Client: The surface of interest is a mixed face of the glyoxalase/fosfomycin resistance/dioxygenase domain-containing protein from Gammaproteobacteria, built from helix, strand and loop. The binder is an antibody Fv, with residues numbered sequentially along each chain.
Target sequence: MENLNTVEIKSFVPAKDFELSKRFYQTMGFEMSSEFDGIAYFKSGFCSFLLQDFYEPDHSNNFMMHLLVEDAQSWYTHVLKLNLDTEFGIKITELIEQPWGMLEFCLTDPSGVLWRIGENQ
Starting antibody, heavy and light chains: VH: EVQLVQSGAEVKKPGESLKISCKGSGYKFKYSRIGWVRQMPGEGLEWLGIIRPLIEEAKYSPSFQGQVTISVDKSINTAYLHWSSLKASDTAMYFCARVKTALDPGYGLIPIIYPWGQGTLVTVSS VL: EIQMTQSPSTLSASVGDRVTITCRASQSIDDDVAWYQQKPGKAPKLLIYKASILHSGVPSRFSASGSGTEFTLTISGLQPDDFATYYCQQDYSTPVAFGQGTKVEIK

Computed backbone of the complex, before any changes:
């Protein structure tokens, strides 16, 4: 039998301005654990993604990330206190209890990537 | 129904202090922003500033910085506009409004200023 | 700060007319524009947001378009209830800014 076991899956998150996007994710509290050849590895606990110095509109339109957290209100308060909307020119929604039981808010990164950050209720 | 209800009209003298209120209902007050808008007699709409109730952080238009204070009391879902010393030039109608950003599947993140309070007329004269 | 410039300042029209109000931003603001109607002594009423989307309950004779720096509000078939002052507003960045207003009056 072929070995089809997987190890990990990660998103390649696009960046219009790679240096700005790196500062954005570090400011949010992700750890940049390595960088090589226009790719930066970001993590928080068991969650990780790759930030790439590459932006193609056809690949990046409607690009979305979902971050499941233990405490959505704590994340929301944290993000608001960082003034990300002012410092990085991005938008942040209200914290809303969705009909399917997720307490969530949304924000964009500097490249327009939509993050949905939520907690299961 | 989502509503913002403002305190009643005020007649004051120069140098007096004043605090007007804006009470929100029908939504989670602490998760939405409240903005304040001034309209002087016969004039247009002027943005004063905005507050995030959850973190109690106010930001002001540069022309109003230091002239007025925006605050909230989350326990009673109320935002305030406060002058420590009124001037005759503070004579105006003052509106509060809910400021939100919503996710719309077809349009992405959409800024909306709705609803508005009914307005509070402040008259400052000797 | 972003400045919003409306024209005309005053517009005289008759019931049934088509009227157009223009708003220009001092820099590109994408489609982050809203339009309001205000009658004397009343709060502004939201008509249009995101440059072209009709707010719930607004009659279809109201329409709007634009992107970047130039935005328009059009009323097709003016009604008696439409005689009011109209404002554009940007929400691209803080602080929020309004146009100076356009008063639509009975000819």
């Amino acid at each position: 039998m072929e070995n089809l076991n997987t190890v990990e899956i990660k998103s390649f998150v696009p960046a219009k301005d790679f240096e700005l996007s790196k500062r954005f994710y570090q400011t949010m509290g992700f750890e940049m654990s390595s960088e090589f050849d226009g790719i930066a590895y970001f993590k928080s606990g068991f969650c990780s993604f790759l930030l790439q110095d590459f932006y193609e509109p056809d690949h990046s339109n409607n690009f979305m990330m979902h971050l499941l957290v233990e405490d959505a209100q704590s994340w929301y308060t944290h993000v608001l206190k960082l003034n990300l909307d002012t410092e990085f020119g991005i938008k942040i929604t209200e914290l809303i209890e969705q009909p399917w039981g997720m307490l969530e808010f949304c924000l964009t990164d500097p490249s327009g990537v939509l993050w949905r950050i939520g907690e299961n209720q | 129904e989502v509503q913002l209800v403002q305190s009643g009209a005020e007649v004051k003298k120069p140098g007096e202090s004043l605090k007007i209120s804006c009470k929100g209902s029908g939504y989670k007050f602490k998760y939405s922003r409240i903005g304040w808008v001034r309209q002087m007699p016969g004039e247009g709409l002027e943005w004063l500033g905005i507050i995030r109730p959850l973190i109690e952080e106010a930001k002001y238009s540069p022309s109003f910085q230091g002239q007025v204070t925006i605050s909230v009391d989350k326990s009673i879902n109320t935002a305030y506009l406060h002058w420590s010393s009124l001037k005759a030039s503070d004579t105006a109608m003052y509106f509060c409004a809910r400021v939100k950003t919503a996710l719309d599947p077809g349009y992405g993140l959409i800024p909306i200023i709705y609803p508005w309070g009914q307005g509070t007329l402040v008259t400052v004269s000797s | 700060e972003i400045q919003m410039t409306q024209s005309p300042s005053t517009l005289s029209a008759s019931v049934g007319d088509r009227v157009t109000i223009t708003c220009r931003a001092s820099q590109s603001i994408d489609d982050d524009v809203a339009w309001y109607q205000q009658k004397p002594g009343k709060a502004p009423k939201l008509l249009i947001y995101k440059a072209s989307i009709l707010h719930s309950g607004v009659p279809s004779r109201f329409s709007a378009s634009g992107s970047g720096t130039e935005f328009t509000l059009t009323i097709s078939g003016l009604q008696p209830d439409d005689f009011a002052t109209y404002y554009c507003q940007q929400d691209y960045s803080t602080p929020v800014a309004f146009g100076q207003g356009t008063k639509v009056e009975i000819k």
What does the antibody cover?

Consultant: Three neighboring areas of the target. One is a helical stretch with Q73, Y76 and L80, with D85 nearby. Next is the loop from K91 to L95, which carries both charges. The third is a strand patch where L107 and L114 offer greasy surface. The heavy chain does most of the work; light D32 adds a salt bridge to target K91. Everything here, structures and effects alike, is a structural model's prediction: likely, but not verified by measurement.

Client: The first mutant pairs heavy L54P with light Y92S. Heavy L54 packs against target Y76, and light Y92 only grazes target K91. Would you keep it or drop it?

Consultant: Drop it; predicted binding suffers badly, and the parent sequence stays. The model gives neither new residue a reliable placement on the target. Proline's rigid ring may disturb the heavy loop, but the contacts can't confirm that or separate the two mutations.

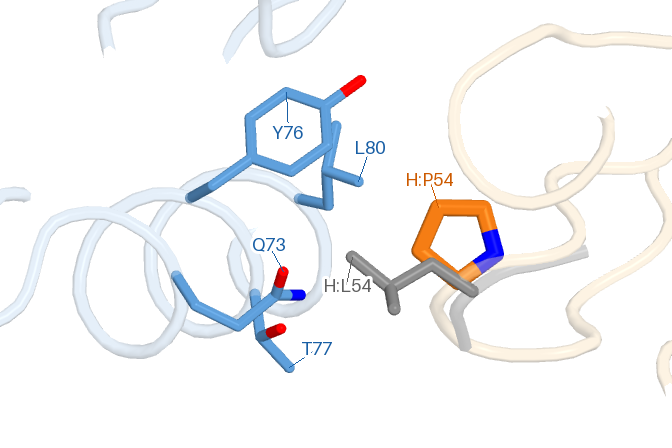
Heavy L54P, with the old side chain in gray, the new one in orange, and target residues Q73, Y76, T77 and L80 in blue. Only one of the repeated predictions is pictured each time, with dashes for its possible hydrogen bonds; the text follows the consensus of the predictions, so the two can differ.

Client: Next, heavy Y31D with heavy T101S. Y31 hydrogen-bonds to target Q73, packs on Q73, Y76 and L95, and makes a backbone hydrogen bond to Y76. T101 packs on target K91, I92 and T93. Would this mutant bind weaker than the parent, or stronger?

Consultant: Much weaker, most likely, so the parent is unchanged. No dependable contacts are predicted for D31 or S101. Aspartate lacks the aromatic ring that Y31 lays against the target, which probably hurts, though S101 could share the blame.

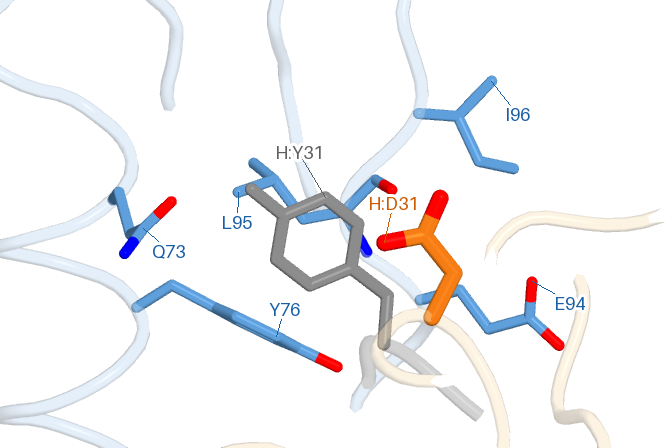
Heavy Y31D laid onto the earlier design's pose, near target Q73, Y76, E94, L95 and I96.

Client: Now a gentler change at that tyrosine, heavy Y31F, joined by heavy R52T and heavy L54H. R52 packs on target L80 and forms a salt bridge with target D85; L54 still sits on target Y76. Does this reduce binding?

Consultant: Yes, the model predicts a large reduction, and the parent stays. None of the three new side chains settles into a trustworthy position. One likely factor is R52T, which removes the positive charge facing target D85, but the three mutations can't be told apart.

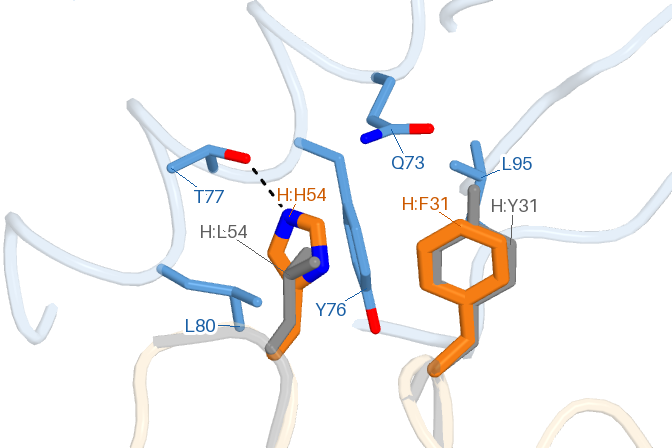
Heavy Y31F and L54H, near target Q73, Y76, T77, L80 and L95.

Client: What about heavy Y31D together with heavy L54P? That changes the contacts to target Q73, Y76 and L95 at one position, and to Y76 at the other. Could it cost the binder some of its grip?

Consultant: Yes, the grip is expected to loosen greatly; the parent is retained. Again the model can't place either residue with confidence. Both replacements have now appeared in poor mutants, but never alone, so the share of each remains open.

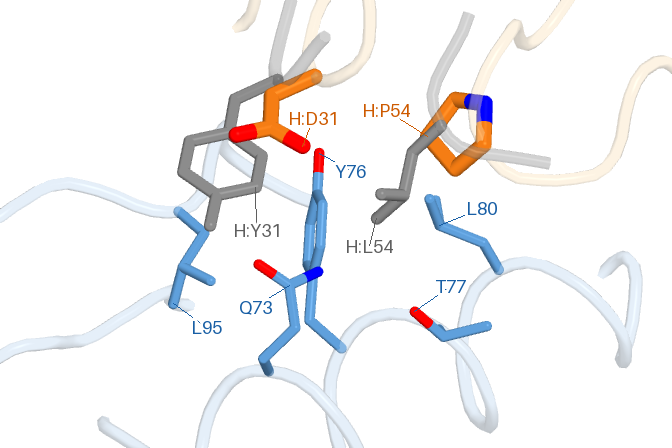
Heavy Y31D and L54P, near target Q73, Y76, T77, L80 and L95.

Client: Then heavy Y31F, heavy K100N and light D32N. Y31 has the contacts already described, K100 packs on target E94, and light D32 holds its salt bridge to target K91. Keep or drop?

Consultant: Drop it; binding is predicted to be far worse than the parent's. The new residues have no well-defined contacts in the model. Asparagine at light 32 has no charge to pair with target K91, a plausible part of the loss, but only a part.

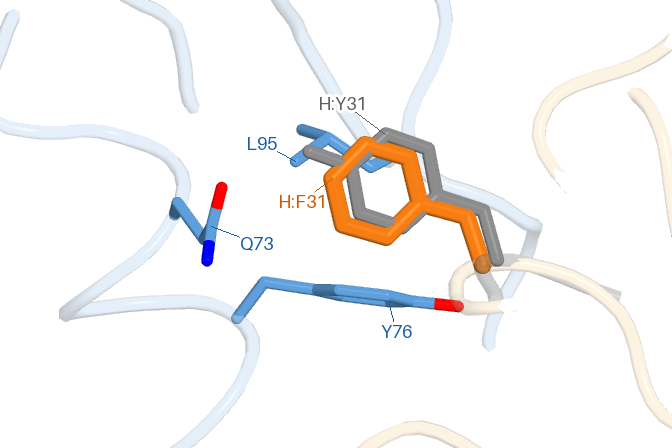
Heavy Y31F, near target Q73, Y76 and L95.

Client: The next mutant has heavy L103Y, heavy L109K and light D32A. L103 packs on target L114 and R116. L109 reaches target K91, T93, L107, T108 and L114. Light D32 is the partner of target K91. Weaker or stronger than the parent?

Consultant: Far weaker, in all likelihood, and the parent stands. The interface at these three positions can't be modelled reliably. L109K probably suits this place poorly, since it puts a positive charge in a greasy area beside target K91, but it isn't tested alone.

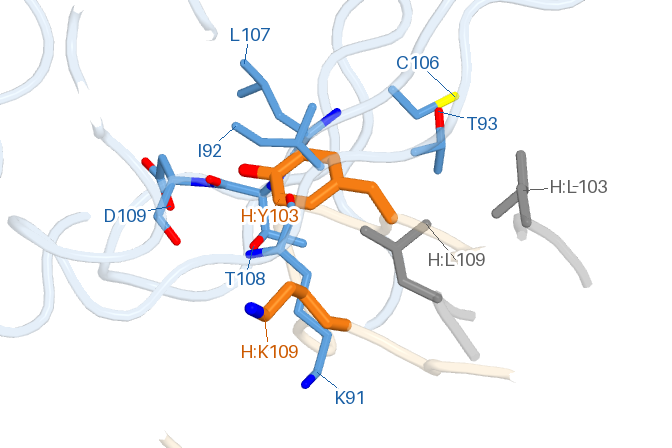
Heavy L109K and L103Y laid onto the earlier design's pose, near target K91, I92, T93, C106, L107, T108 and D109.

Client: Consider heavy T101I with heavy G108D. T101 packs on target K91, I92 and T93, while G108 has no steady contact with the target. Does this pair reduce binding?

Consultant: No, it is predicted to increase it, and this mutant becomes the parent sequence. I101 packs on the same three target residues, and D108 still touches nothing steadily. Heavy Y107 now packs on target M64 and L114. On the other side, heavy L103 loses R116, light D91 loses its backbone hydrogen bond to K91, and light K50 comes near K91 with a like charge. Isoleucine's larger greasy surface may help, though D108 can't be ruled out.

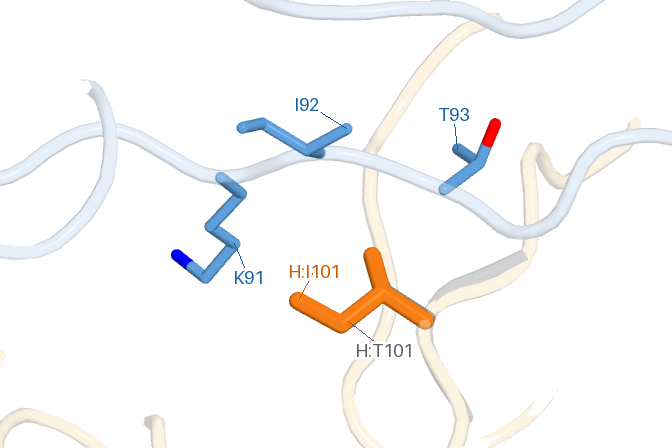
Heavy T101I, near target K91, I92 and T93.

Client: From that parent, take heavy R52Y, light S93A and light T94G. R52 packs on target L80 and has its salt bridge with D85. S93 makes no steady contact, and T94 just brushes target T86. Could this cost the binder some grip?

Consultant: No, the grip is predicted to tighten, and this mutant is the new parent. Y52 still packs on target L80 and exchanges the salt bridge for a hydrogen bond to D85; neither light residue contacts the target steadily. Elsewhere, heavy K28 gains a salt bridge with target E97, heavy R33 hydrogen-bonds to the backbone of I92, and the backbones of heavy Y31 and target L95 bond to each other, while Y31 no longer packs on Y76. Tyrosine can offer both an aromatic face and a polar group, which may be why it serves here, but the light mutations came along too.

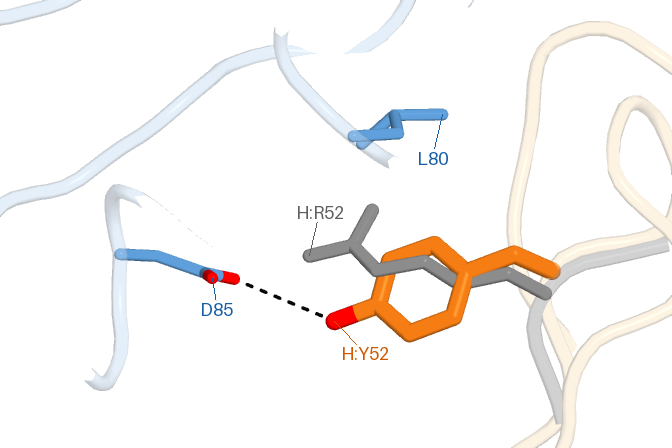
Heavy R52Y, near target L80 and D85.

Client: Now heavy L54A with heavy L103E. In this parent, L54 packs on target Q73, Y76 and T77, and L103 on target C106, L114 and R116. Keep or drop?

Consultant: Drop it; predicted binding is worse, and the parent remains. A54 keeps only Y76. E103 gains a salt bridge with target R116 but loses its packing on C106 and L114 and lies close to target E104, a like charge. That repulsion is a reasonable suspect. Heavy Y107 and L109 pick up packing on target N62 and C106, evidently not enough to compensate.

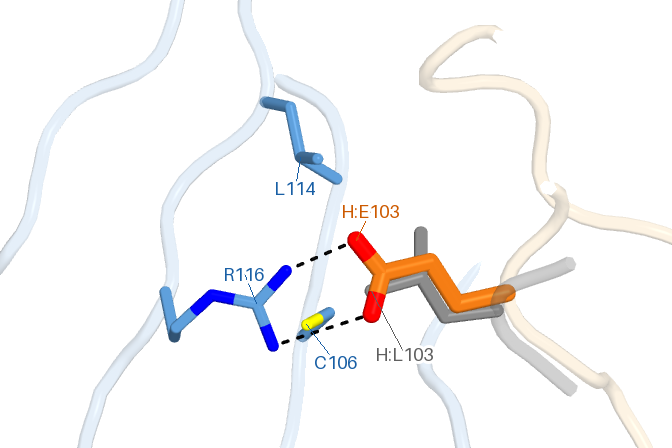
Heavy L103E, near target C106, L114 and R116.

Client: Next, heavy A102I and heavy I110V. A102 barely meets target T93, and I110 has no steady contact. Weaker or stronger?

Consultant: Stronger, most likely, and this becomes the parent sequence. I102 still only skims T93, and V110 contacts nothing steadily. The one listed gain is heavy L109 packing on target C106. These contacts don't really explain the improvement.

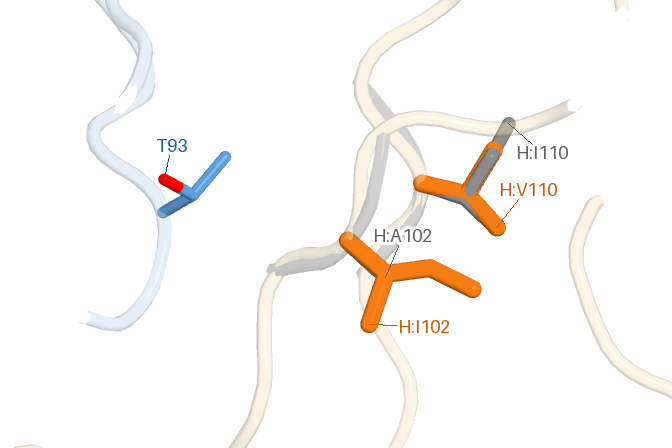
Heavy A102I and I110V, near target T93.

Client: Heavy L54A returns, this time with light P95L. L54 packs on target Q73, Y76 and T77; light P95 has no steady contact. Does this reduce binding?

Consultant: No, binding is predicted to hold at about the same level, so the parent is kept. A54 retains Y76 only, L95 stays clear of the target, and heavy L109 gains a backbone hydrogen bond to K91. The smaller alanine seems tolerable here, which makes L103E the likelier source of the earlier loss with L54A.

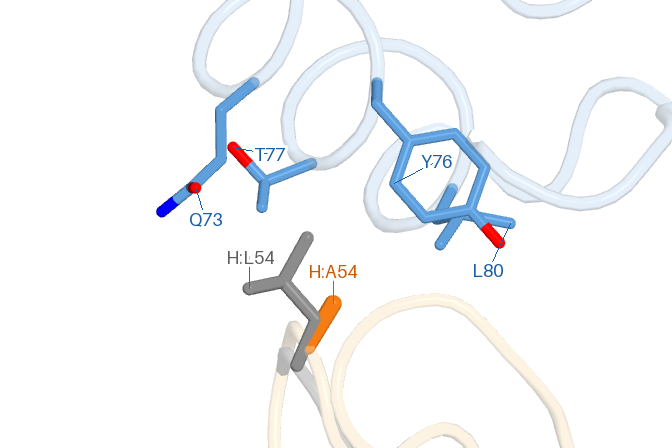
Heavy L54A, near target Q73, Y76, T77 and L80.

Client: Then heavy R33H, heavy L109Y and heavy P111Y. R33 hydrogen-bonds to the backbone of target I92 and T93. L109 packs on target K91, T93, C106, L107, T108 and L114, and P111 on K91. Could this cost some grip?

Consultant: Yes, the grip is predicted to loosen, and the parent stays. H33 only brushes target Y76 and E94. Y109 gains hydrogen bonds to T108 and to the backbone of K91 and T108, but loses C106 and L114; Y111 hardly meets K91. Heavy Y31 also loses its contacts with Q73 and its backbone bond to Y76, while new packing on E97 and I96 doesn't make up for it. The loss of R33's hydrogen bonds may contribute.

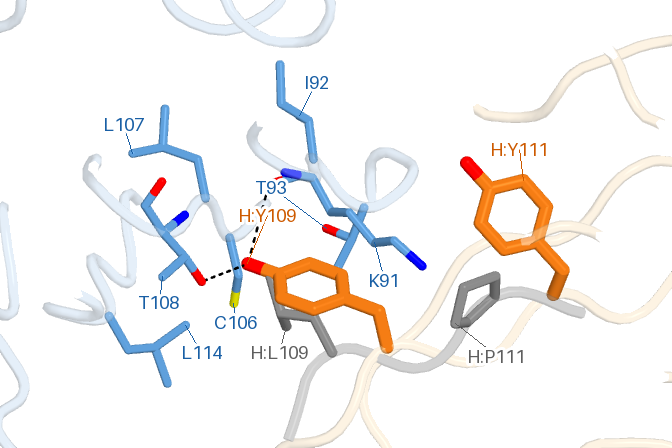
Heavy L109Y and P111Y, near target K91, I92, T93, C106, L107, T108 and L114.

Client: A related mutant has heavy R33L and heavy L109Y, changing the same arginine bonds and the same leucine packing. Keep or drop?

Consultant: Drop it; the model expects much poorer binding than the parent's. L33 barely reaches target Y76 and, being nonpolar, can't replace the arginine's hydrogen bonds. Y109 again bonds to T108 without touching C106 or L114, and heavy Y31 again gives up Q73 and its backbone bond to Y76. Heavy K30 gains a hydrogen bond to Q73. The two mutations remain unseparated.

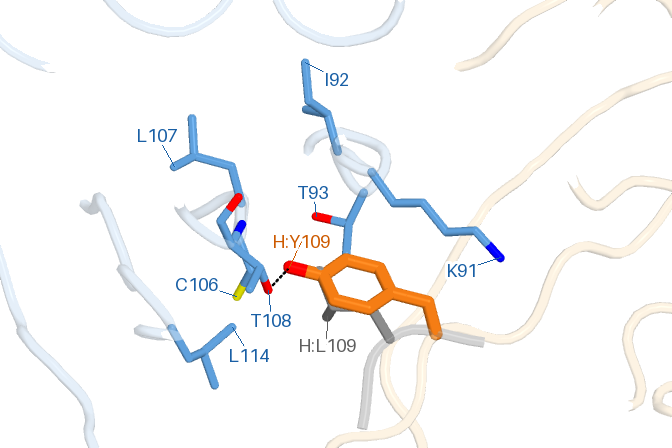
Heavy L109Y, near target K91, I92, T93, C106, L107, T108 and L114.

Client: What if heavy L54W accompanies heavy L109Y? L54 packs on target Q73, Y76 and T77, and L109 on the greasy strand patch. Weaker or stronger?

Consultant: Far weaker, most likely; the parent holds its place. Neither aromatic residue has a credible modelled position. Tryptophan is much bulkier than leucine and may not fit, but L109Y is present as well.

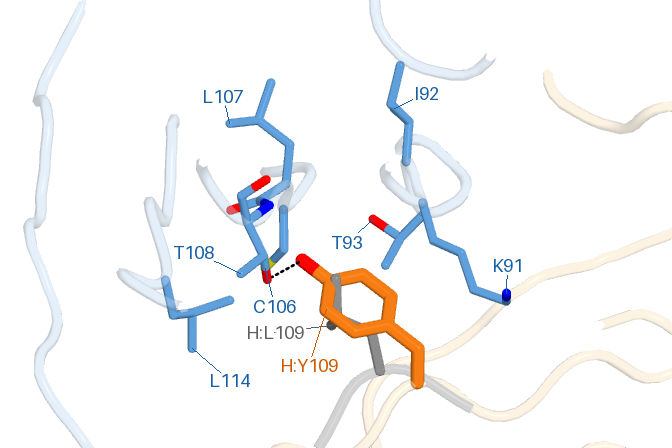
Heavy L109Y, near target K91, I92, T93, C106, L107, T108 and L114.

Client: Now heavy Y107R with heavy L109I. Y107 packs on target M64 and L114, and L109 has its wide set of contacts around L107. Does this reduce binding?

Consultant: Yes, it is predicted to reduce it, so the parent is unchanged. R107 keeps M64 but loses L114, and I109 loses only T108. Further off, heavy S32 and K100 stop packing on target E94, and I101 on K91. Replacing an aromatic ring with a charged chain beside greasy residues may be unfavorable, though L109I could also matter.

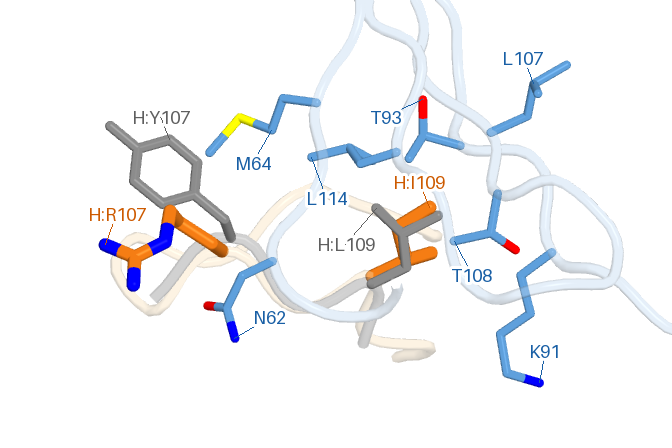
Heavy L109I and Y107R, near target N62, M64, K91, T93, L107, T108 and L114.

Client: And heavy L54A with light D30G? L54 packs on target Q73, Y76 and T77; light D30 has no steady contact. Could this cost some grip?

Consultant: No, the grip is predicted to stay about as before, and the parent is retained. A54 keeps Y76, G30 touches nothing steadily, and heavy Y31 loses its packing on Q73. Alanine at heavy 54 again appears tolerable, without any gain.

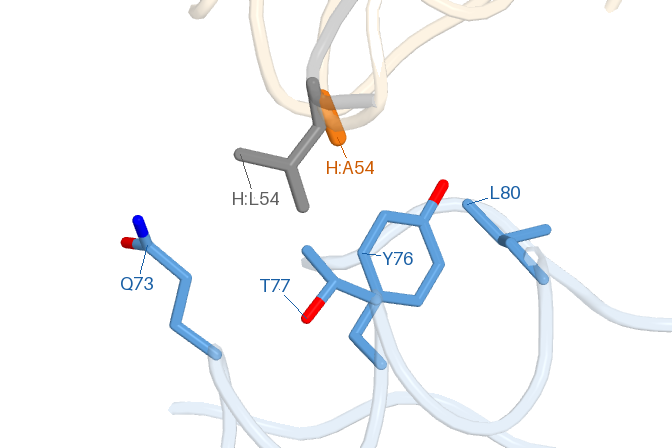
Heavy L54A, near target Q73, Y76, T77 and L80.

Client: So which design is best overall?

Consultant: The parent that came from heavy A102I and I110V. It also carries heavy T101I, G108D and R52Y, and light S93A and T94G. It is predicted to bind far better than the starting antibody.
Best design, heavy and light chains: VH: EVQLVQSGAEVKKPGESLKISCKGSGYKFKYSRIGWVRQMPGEGLEWLGIIYPLIEEAKYSPSFQGQVTISVDKSINTAYLHWSSLKASDTAMYFCARVKIILDPGYDLVPIIYPWGQGTLVTVSS VL: EIQMTQSPSTLSASVGDRVTITCRASQSIDDDVAWYQQKPGKAPKLLIYKASILHSGVPSRFSASGSGTEFTLTISGLQPDDFATYYCQQDYAGPVAFGQGTKVEIK

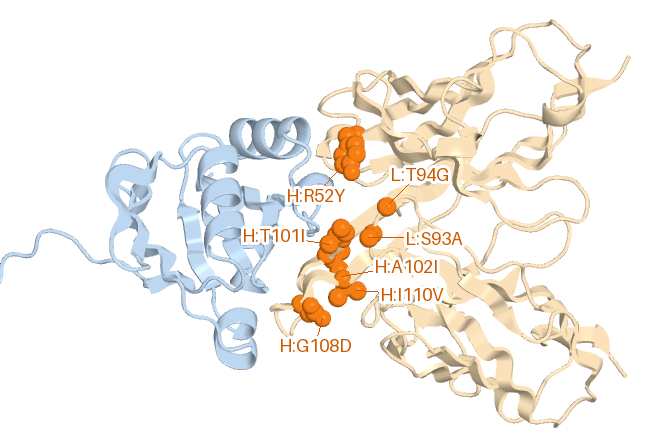
The whole final complex, with the target in pale blue, the binder in pale orange, and the side chains that differ from the start as orange spheres.

Client: What does this target want from a binder, then?

Consultant: The predictions favor a greasy center with polar and charged contacts around it. At heavy 109, leucine serves the patch around target L107 and L114 best; lysine, tyrosine and isoleucine all appear in weaker mutants, though always with other mutations. Heavy L103 also favors a greasy side chain, and glutamate there looks risky near target E104. Heavy Y107 adds an aromatic contact to M64 and L114, and isoleucine at heavy 101 suits the K91 to T93 loop.

Around that center, heavy Y31 is worth keeping for target Q73, Y76 and L95: both aspartate and phenylalanine accompany large predicted losses, never alone. Heavy R33 is best left able to hydrogen-bond to the loop's backbone. Tyrosine at heavy 52 works against L80 and D85, while threonine appears only in a poor mutant. Heavy R98 and light D32 match charges with target E94 and K91, and removing light D32's charge coincides with heavy losses.

Heavy 54 is more forgiving: leucine or alanine seems acceptable, while proline, histidine and tryptophan occur only in much weaker mutants. The main things to avoid are like charges facing each other, charge placed in the greasy center, and the loss of several anchors at once.